# Fitting an antibody to a YqcC-like domain

An antibody that meets nonpolar side chains, exposed backbone and charged groups in one site has to cover the first without leaving the others short of polar partners. This is the problem posed by a YqcC-like domain-containing protein from Reinekea. Every structure and binding effect here comes from computation, not experiment.

Target sequence: MSQDVCHLLDQCQALMERQNQWQTIAPLPRKLMSTAPFMVDTLSFLEWFQWVYIARLRALIEAGQPLPQGALVAPYAEESLKADGAENPELIALIRQLDELI

Starting antibody Fv: VH: QVQLVQSGAEVKKPGASVKVSCKASGYDFFMYSIHWVRQAPGQRPEWMGWIYLFFGIIKYSQKFQDRVNLTRDTSASTVFMELINLRFEDTAIYYCIRSRHGGPWGQGTLVTVSS VL: EIVLTQSPLSLPVTLGQPASISCRSSQDLSSSYGVIRLNWFQQRPGQSPRRLIYKGSNRDSGVPDRFSGSGSGTDFTLRISRVEAEDIGVYYCMQSKDYVLTFGQGTRLEIK

A model of the two together, with the target as the first chain:
């Protein structure tokens, strides 16, 4: 399960890099301290996905810690990207696979 | 510690409505669905629907879709289940459940429908 | 609708002996990535159900290792290697494929 999750995270990153959506400079620390749902007040979906979701899962896997069981991200991703006019079916398909494994 | 705390027991007359709350703590409740089931005396639990909280995405059981309403208050980390036009057979313990893996469960809310 | 059928519905056992509960599904419970959407719960009188097993065979935190889940496809089993007095209650299987939850009829475990 952890290897399959790592592979899917790598695929998400590679896709985002090909789409020029992967950031190399982190958001300001204050934005990452938001307590709003999905940090929606300070981060876009793609920023939250890269700097919070992917980063946290990778850290948990590296530390040998349990992954959050039953989390669903695809519904948020799909609606958020649609609302921004930035629909991304290929990324959503990868996120759905992550949701199924977790 | 993940915890779902439900509102207290209710006694209602036939034809009335009931609204049961379920308050979540100890996790990011926006990343999880909340399911509602009920369990009548001596019966298996029966699924009523679920809600994904951030965008209010909801699915209802076909049996209950005309009588059940799921809502949320995101600022209070709380979901609500309202059941209208109560009947005697609606007497049951109503539970909220985090995620499709079935846990944790709220402590249950007894709703008694009597005249 | 996915139907779960448990057997037996009543299970008297002797303390210290093994117990086995079967759950059969009307449909394959594997997700598109091999994740098994079958869970097991224990319900003691007057209490909410307690999850024992999730994703077919994973024991929940705090569940004794005498409880184990197995099976695939449509046939699943909950085993208790040595029944203790505290294990009295009703056991349910539950499926969550397609985010709809359905439960088996329950198996009432009693000490002889």
């Amino acid at each position: 399960m952890s290897q399959d999750v790592c592979h899917l995270l790598d695929q998400c990153q590679a896709l985002m890099e090909r789409q020029n959506q992967w950031q190399t400079i982190a958001p300001l620390p204050r934005k990452l301290m938001s307590t709003a749902p999905f940090m929606v007040d300070t981060l876009s979906f793609l920023e939250w996905f890269q700097w919070v979701y992917i980063a946290r899962l990778r850290a948990l896997i590296e530390a040998g810690q349990p992954l959050p069981q039953g989390a669903l991200v695809a519904p948020y991703a799909e609606e958020s990207l649609k609302a921004d006019g930035a629909e991304n079916p290929e990324l959503i398909a990868l996120i759905r696979q992550l949701d199924e494994l977790i | 510690q993940v915890q779902l705390v439900q509102s207290g027991a209710e006694v209602k007359k036939p034809g009335a409505s009931v609204k049961v709350s379920c308050k979540a703590s100890g996790y990011d409740f926006f990343m999880y669905s909340i399911h509602w089931v009920r369990q009548a005396p001596g019966q298996r639990p029966e699924w009523m629907g679920w809600i994904y909280l951030f965008f209010g995405i909801i699915k209802y059981s076909q049996k209950f879709q005309d009588r059940v309403n799921l809502t949320r208050d995101t600022s209070a980390s709380t979901v609500f289940m309202e059941l209208i036009n109560l009947r005697f057979e609606d007497t049951a313990i109503y539970y909220c459940i985090r995620s499709r893996h079935g846990g944790p469960w709220g402590q249950g809310t007894l709703v008694t429908v009597s005249s | 609708e996915i139907v779960l059928t448990q057997s037996p519905l009543s299970l008297p056992v002797t303390l210290g002996q093994p117990a086995s509960i079967s759950c059969r599904s009307s449909q394959d419970l594997s997700s598109s990535y091999g994740v098994i959407r079958l869970n097991w719960f224990q319900q003691r009188p007057g209490q909410s159900p307690r999850r024992l097993i999730y994703k077919g065979s994973n024991r929940d935190s705090g569940v004794p290792d005498r409880f184990s889940g197995s099976g695939s496809g449509t046939d699943f089993t909950l085993r208790i290697s040595r029944v203790e007095a505290e294990d009295i209650g009703v056991y349910y299987c539950m499926q969550s494929k397609d985010y709809v939850l359905t439960f088996g009829q329950g198996t009432r475990l009693e000490i002889k």

Numbering runs sequentially along each chain. Residues marked HC (heavy chain) or LC (light chain) are the antibody's, and unmarked residues are the target's. Each candidate is built from, and compared with, the best design so far.

## 1. HC Y32E, HC R98K and LC Y99F

HC Y32 lies against G70 and A71, LC Y99 rests on L72, and HC R98 has no steady contact. With the three swaps, the modelled interface deteriorates. No reliable pose emerges, so the cause is uncertain, though glutamate may be a poor cover for glycine and alanine.

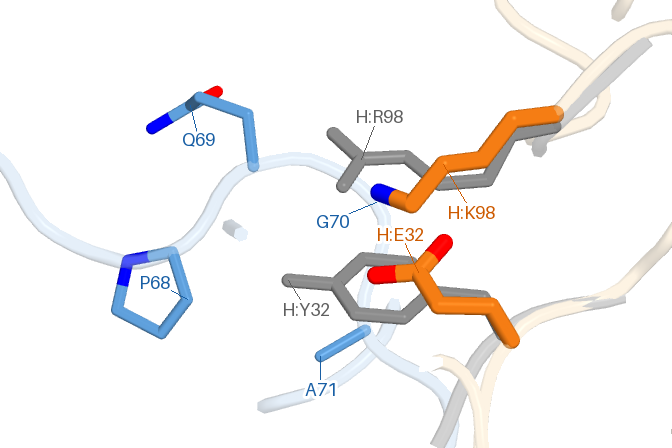
HC Y32E and HC R98K are overlaid on the earlier pose near G70 and A71, with old side chains gray, new ones orange and target residues blue. Only one of the repeated predictions is pictured each time, with dashes for its possible hydrogen bonds; the text counts only contacts that most of the models share.

## 2. HC F55L, HC R98S and LC Y33L

HC F55 packs against Y76, E79 and S80, and LC Y33 against Q97 and E100. HC R98 has no regular partner. This candidate is predicted to strengthen binding greatly and becomes the best design so far.

The pose shifts: HC L55 meets P75 and E79, LC L33 additionally reaches L101, and HC D28 gains a salt bridge with R56. HC S98 makes no steady contact. The smaller leucines may let the antibody settle better, but no swap is tested alone.

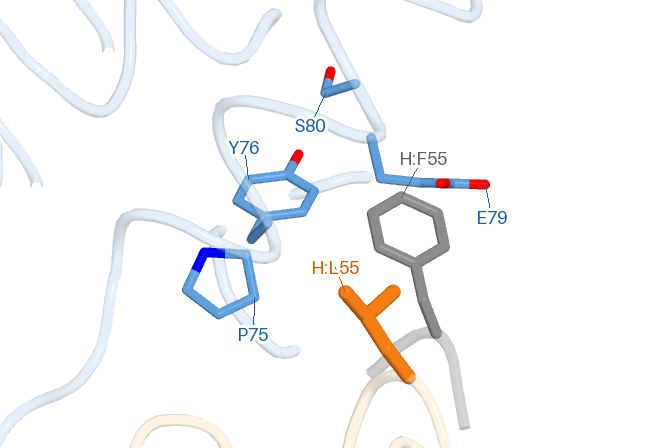
HC F55L is shown beside P75, Y76, E79 and S80.

## 3. HC Y52F and LC L33I

HC Y52 covers L72 and P75 and hydrogen-bonds to the L72 backbone. LC L33 touches Q97, E100 and L101. The modelled interface deteriorates sharply. Both replacements keep their packing partners, but phenylalanine lacks the hydroxyl for the backbone bond, a likely cost. The LC K55 bond to Q69 also disappears.

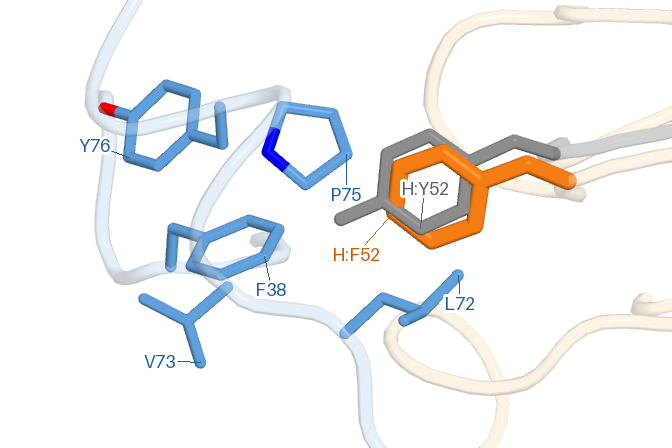
HC Y52F is shown near L72 and P75.

## 4. HC Y52T and LC L33W

The residue on L72 and P75 shrinks, while the one on Q97, E100 and L101 grows. Predicted binding is much weaker, and the pose cannot be trusted. Threonine is probably too short to replace tyrosine, and tryptophan may crowd its site.

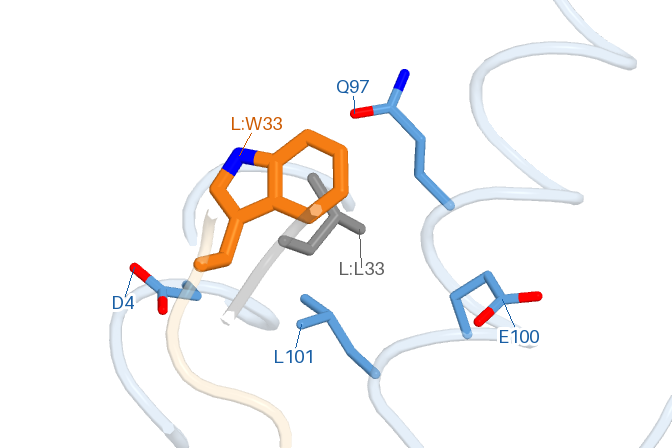
LC L33W is overlaid on the earlier pose near Q97, E100 and L101.

## 5. HC D28K and HC Y32F

HC D28 pairs with R56, and HC Y32 covers G70 and A71. The swaps are predicted to weaken binding. Neither new residue holds a steady contact, HC F30 leaves P37 and F38, and HC M31 leaves W48. Replacing an attraction to R56 with a like charge may unsettle this loop, CDR-H1.

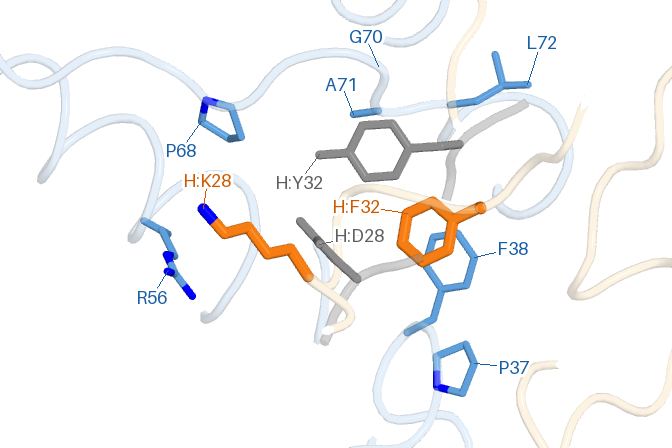
HC Y32F and HC D28K are shown with R56, G70 and A71.

## 6. HC Y52E, HC L55V and HC S99D

HC Y52 grips L72 and P75, HC L55 touches P75 and E79, and HC S99 grazes Q69 and G70. The result is a far poorer modelled interface.

In a shifted pose, HC E52 retains L72 packing but loses the backbone bond, HC V55 meets Y76 and E79, and HC D99 contacts G70. Losing P75 coverage and the R56 salt bridge probably contributes.

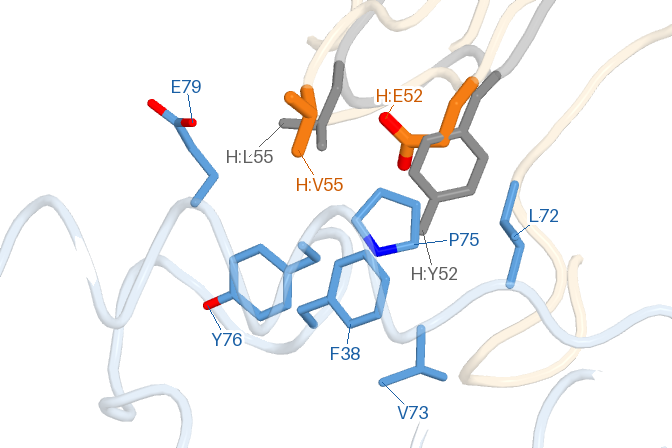
HC Y52E and HC L55V are shown near L72, P75, Y76 and E79.

## 7. HC L55W, HC H101T and LC Y99Q

HC L55 sits on P75 and E79, LC Y99 sits on L72, and HC H101 brushes Q69, G70 and I102. Predicted binding weakens.

HC W55 bonds to the P75 backbone and spreads over Y76, E79 and S80, while HC T101 stays marginal. LC Q99 scarcely reaches L72, and that lost nonpolar cover may outweigh tryptophan's gains.

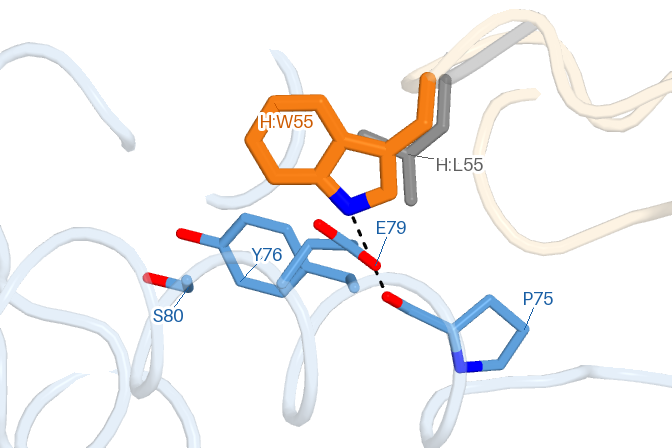
HC L55W is shown with P75, Y76, E79 and S80.

## 8. HC I57K and LC R37N

HC I57 only skims P75, whereas LC R37 forms a salt bridge and a backbone hydrogen bond with E100. The modelled interface improves, and both swaps are kept.

Neither new residue has a steady partner. Instead, LC V35 packs against E100, HC Y32 bonds to the Q69 backbone, and LC R51 replaces LC K55 in bonding to Q69. Removing the long arginine may let its neighbours fit better.

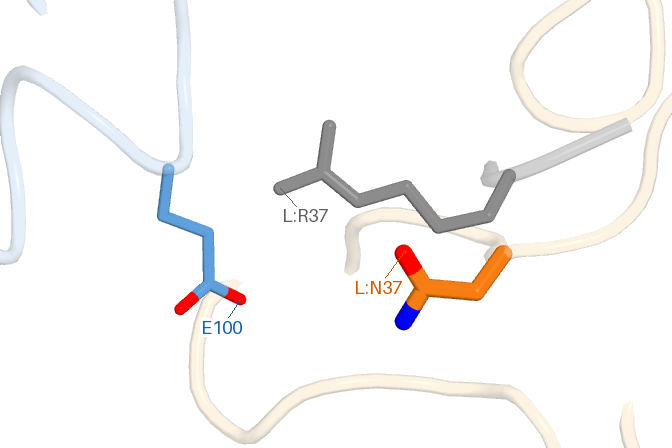
LC R37N is shown beside E100.

## 9. HC Y32W, LC S31G and LC S32H

HC Y32 covers G70 and A71 and bonds to the Q69 backbone. LC S31 hydrogen-bonds to E100, which LC S32 just brushes. These swaps are predicted to weaken binding greatly.

LC H32 takes over bonding to E100 as LC G31 nearly loses touch. HC W32 moves to P37 and F38, and the R56 salt bridge and W48 contact vanish, suggesting that the larger ring displaces CDR-H1.

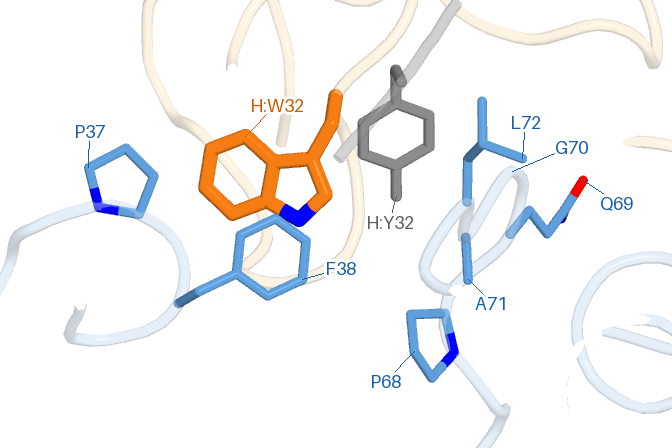
HC Y32W is shown with P37, F38, Q69, G70 and A71.

## 10. HC F30I, HC Y52S and HC R100G

HC F30 rests on P37, HC Y52 holds L72 and P75, and HC R100 lightly touches D99 and E100. The modelled interface deteriorates severely, leaving no dependable pose. Removing two contacting rings is a plausible cause, though the swaps cannot be separated.

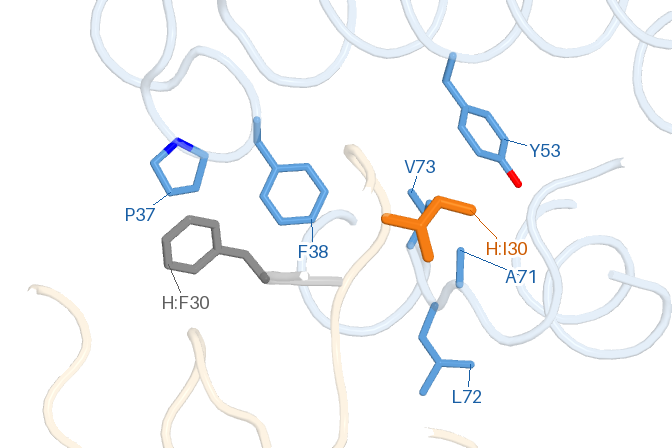
HC F30I is overlaid on the earlier pose near P37 and F38.

## 11. HC F54P, LC L33H and LC K55F

HC F54 spans P37, F38 and Y76, LC L33 spans Q97, E100 and L101, and LC K55 bonds to the backbone of L101 and I102. Weaker binding is predicted.

The pose moves, and HC P54 keeps only F38. LC H33 bonds to Q97 but leaves E100 and L101, while LC F55 packs against M1 and L101 without lysine's hydrogen bonds. The new contacts apparently fail to repay the losses.

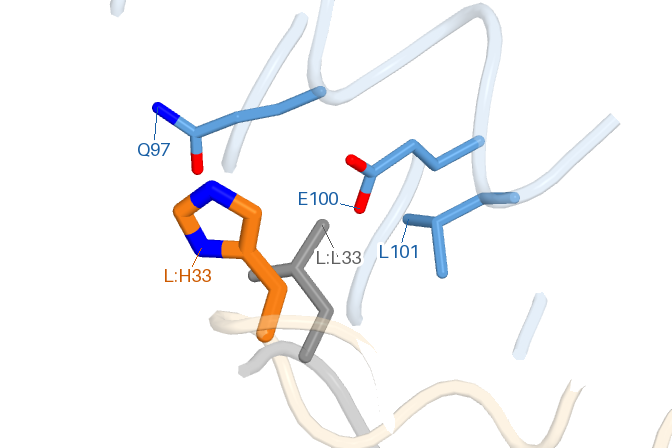
LC L33H is shown with Q97, E100 and L101.

## 12. HC M31F and LC L33N

HC M31 nestles among F38, W48 and A71, with a backbone-to-backbone bond to L72. LC L33 covers Q97, E100 and L101. The modelled interface deteriorates markedly.

HC F31 merely grazes F38 and L72, so a rigid ring may not fit where flexible methionine does. LC N33 trades its packing for a bond to the Q97 backbone.

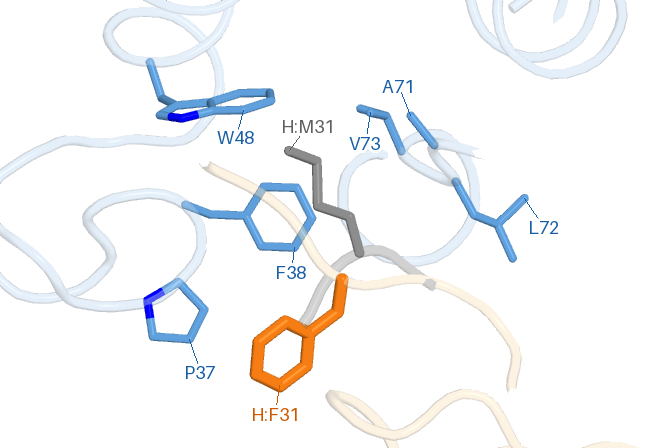
HC M31F is shown among F38, W48, A71 and L72.

## 13. HC S99T, HC R100N and LC L33F

HC S99 skims G70, HC R100 skims D99 and E100, and LC L33 packs against Q97, E100 and L101. Predicted binding falls steeply.

HC T99 packs against G70, HC N100 has no steady contact, and LC F33 leaves E100 while reaching D4 and L8. Hydrogen bonds to Q69 and I102 are lost, perhaps because the added bulk shifts neighbouring loops.

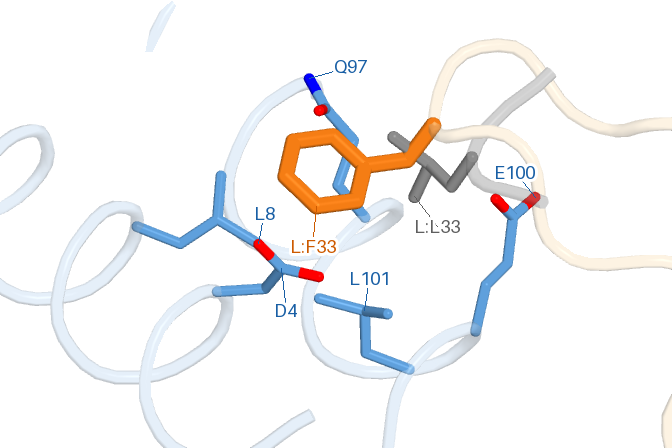
LC L33F is shown with D4, L8, Q97, E100 and L101.

## 14. HC S33L, HC S98R and LC D98G

HC S33 hardly reaches L72, and neither HC S98 nor LC D98 contacts the target steadily. The candidate is predicted to strengthen binding, so all three swaps carry forward.

HC L33 now packs against L72, a leucine pairing that plausibly helps, although HC Y32 loses its Q69 bond. The other new residues, including the restored HC R98, remain without partners.

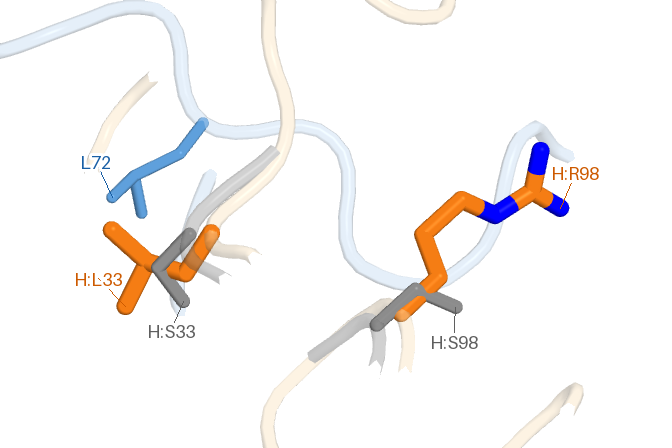
HC S33L and HC S98R are shown with L72.

## 15. HC F30Y, HC I58T and HC G103D

HC F30 lies on P37 and F38, while HC I58 and HC G103 have no lasting target contact. The modelled interface improves, and the swaps are retained. HC Y30 keeps the same partners, the other two gain none, and HC K57 loses a contact with E79. The contacts do not explain the gain.

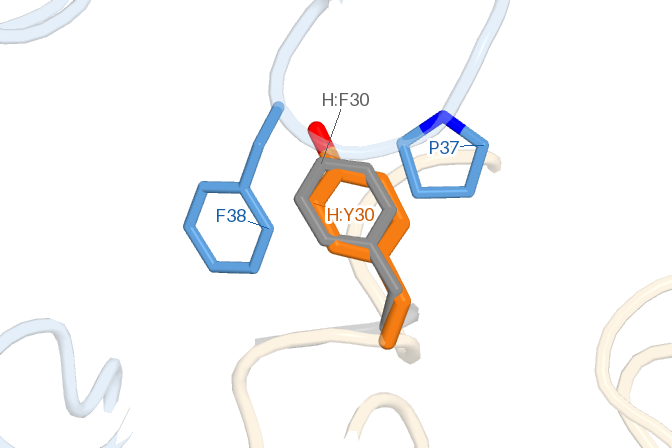
HC F30Y is shown against P37 and F38.

## The resulting design

Candidate 15 is the best overall, with a confidently modelled interface and much stronger predicted binding than the start. It carries HC F30Y, S33L, F55L, I57K, I58T and G103D, plus LC Y33L, R37N and D98G.

Final sequences: VH: QVQLVQSGAEVKKPGASVKVSCKASGYDFYMYLIHWVRQAPGQRPEWMGWIYLFLGKTKYSQKFQDRVNLTRDTSASTVFMELINLRFEDTAIYYCIRSRHGDPWGQGTLVTVSS VL: EIVLTQSPLSLPVTLGQPASISCRSSQDLSSSLGVINLNWFQQRPGQSPRRLIYKGSNRDSGVPDRFSGSGSGTDFTLRISRVEAEDIGVYYCMQSKGYVLTFGQGTRLEIK

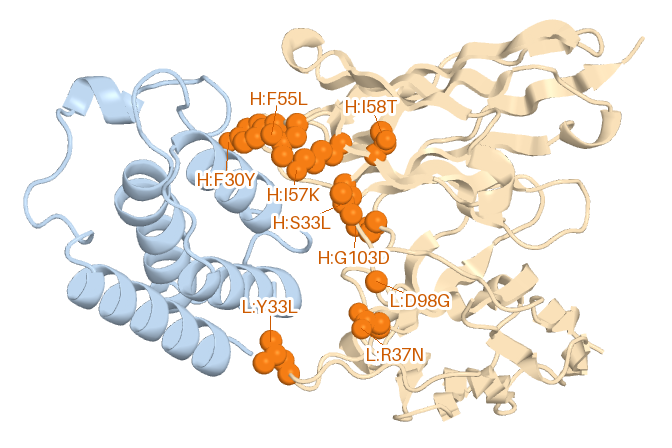
The final complex shows the target in pale blue, the antibody in pale orange and side chains that differ from the start as orange spheres.

## What this target wants

The predictions favor nonpolar cover on L72 from HC L33, HC Y52 and LC Y99, with backbone hydrogen bonds from HC Y52 and HC M31. They favor aromatic rings at HC 30 and HC 54 against P37 and F38, flexible methionine at HC 31 near W48, and tyrosine at HC 32 over G70 and A71. Leucine suits both HC 55, on P75 and E79, and LC 33, on Q97, E100 and L101.

Around this packing, the preferred polar partners are HC D28 for R56, LC R51 for Q69, LC S31 for E100 and LC K55 for the L101 backbone. The LC R37 salt bridge to E100 appears dispensable.

Because swaps come in groups, the cautions are inferences. The predictions argue against replacing HC Y52, HC Y32 or LC L33, putting a positive charge opposite R56, forcing a ring into HC 31, or giving up nonpolar packing to gain a hydrogen bond.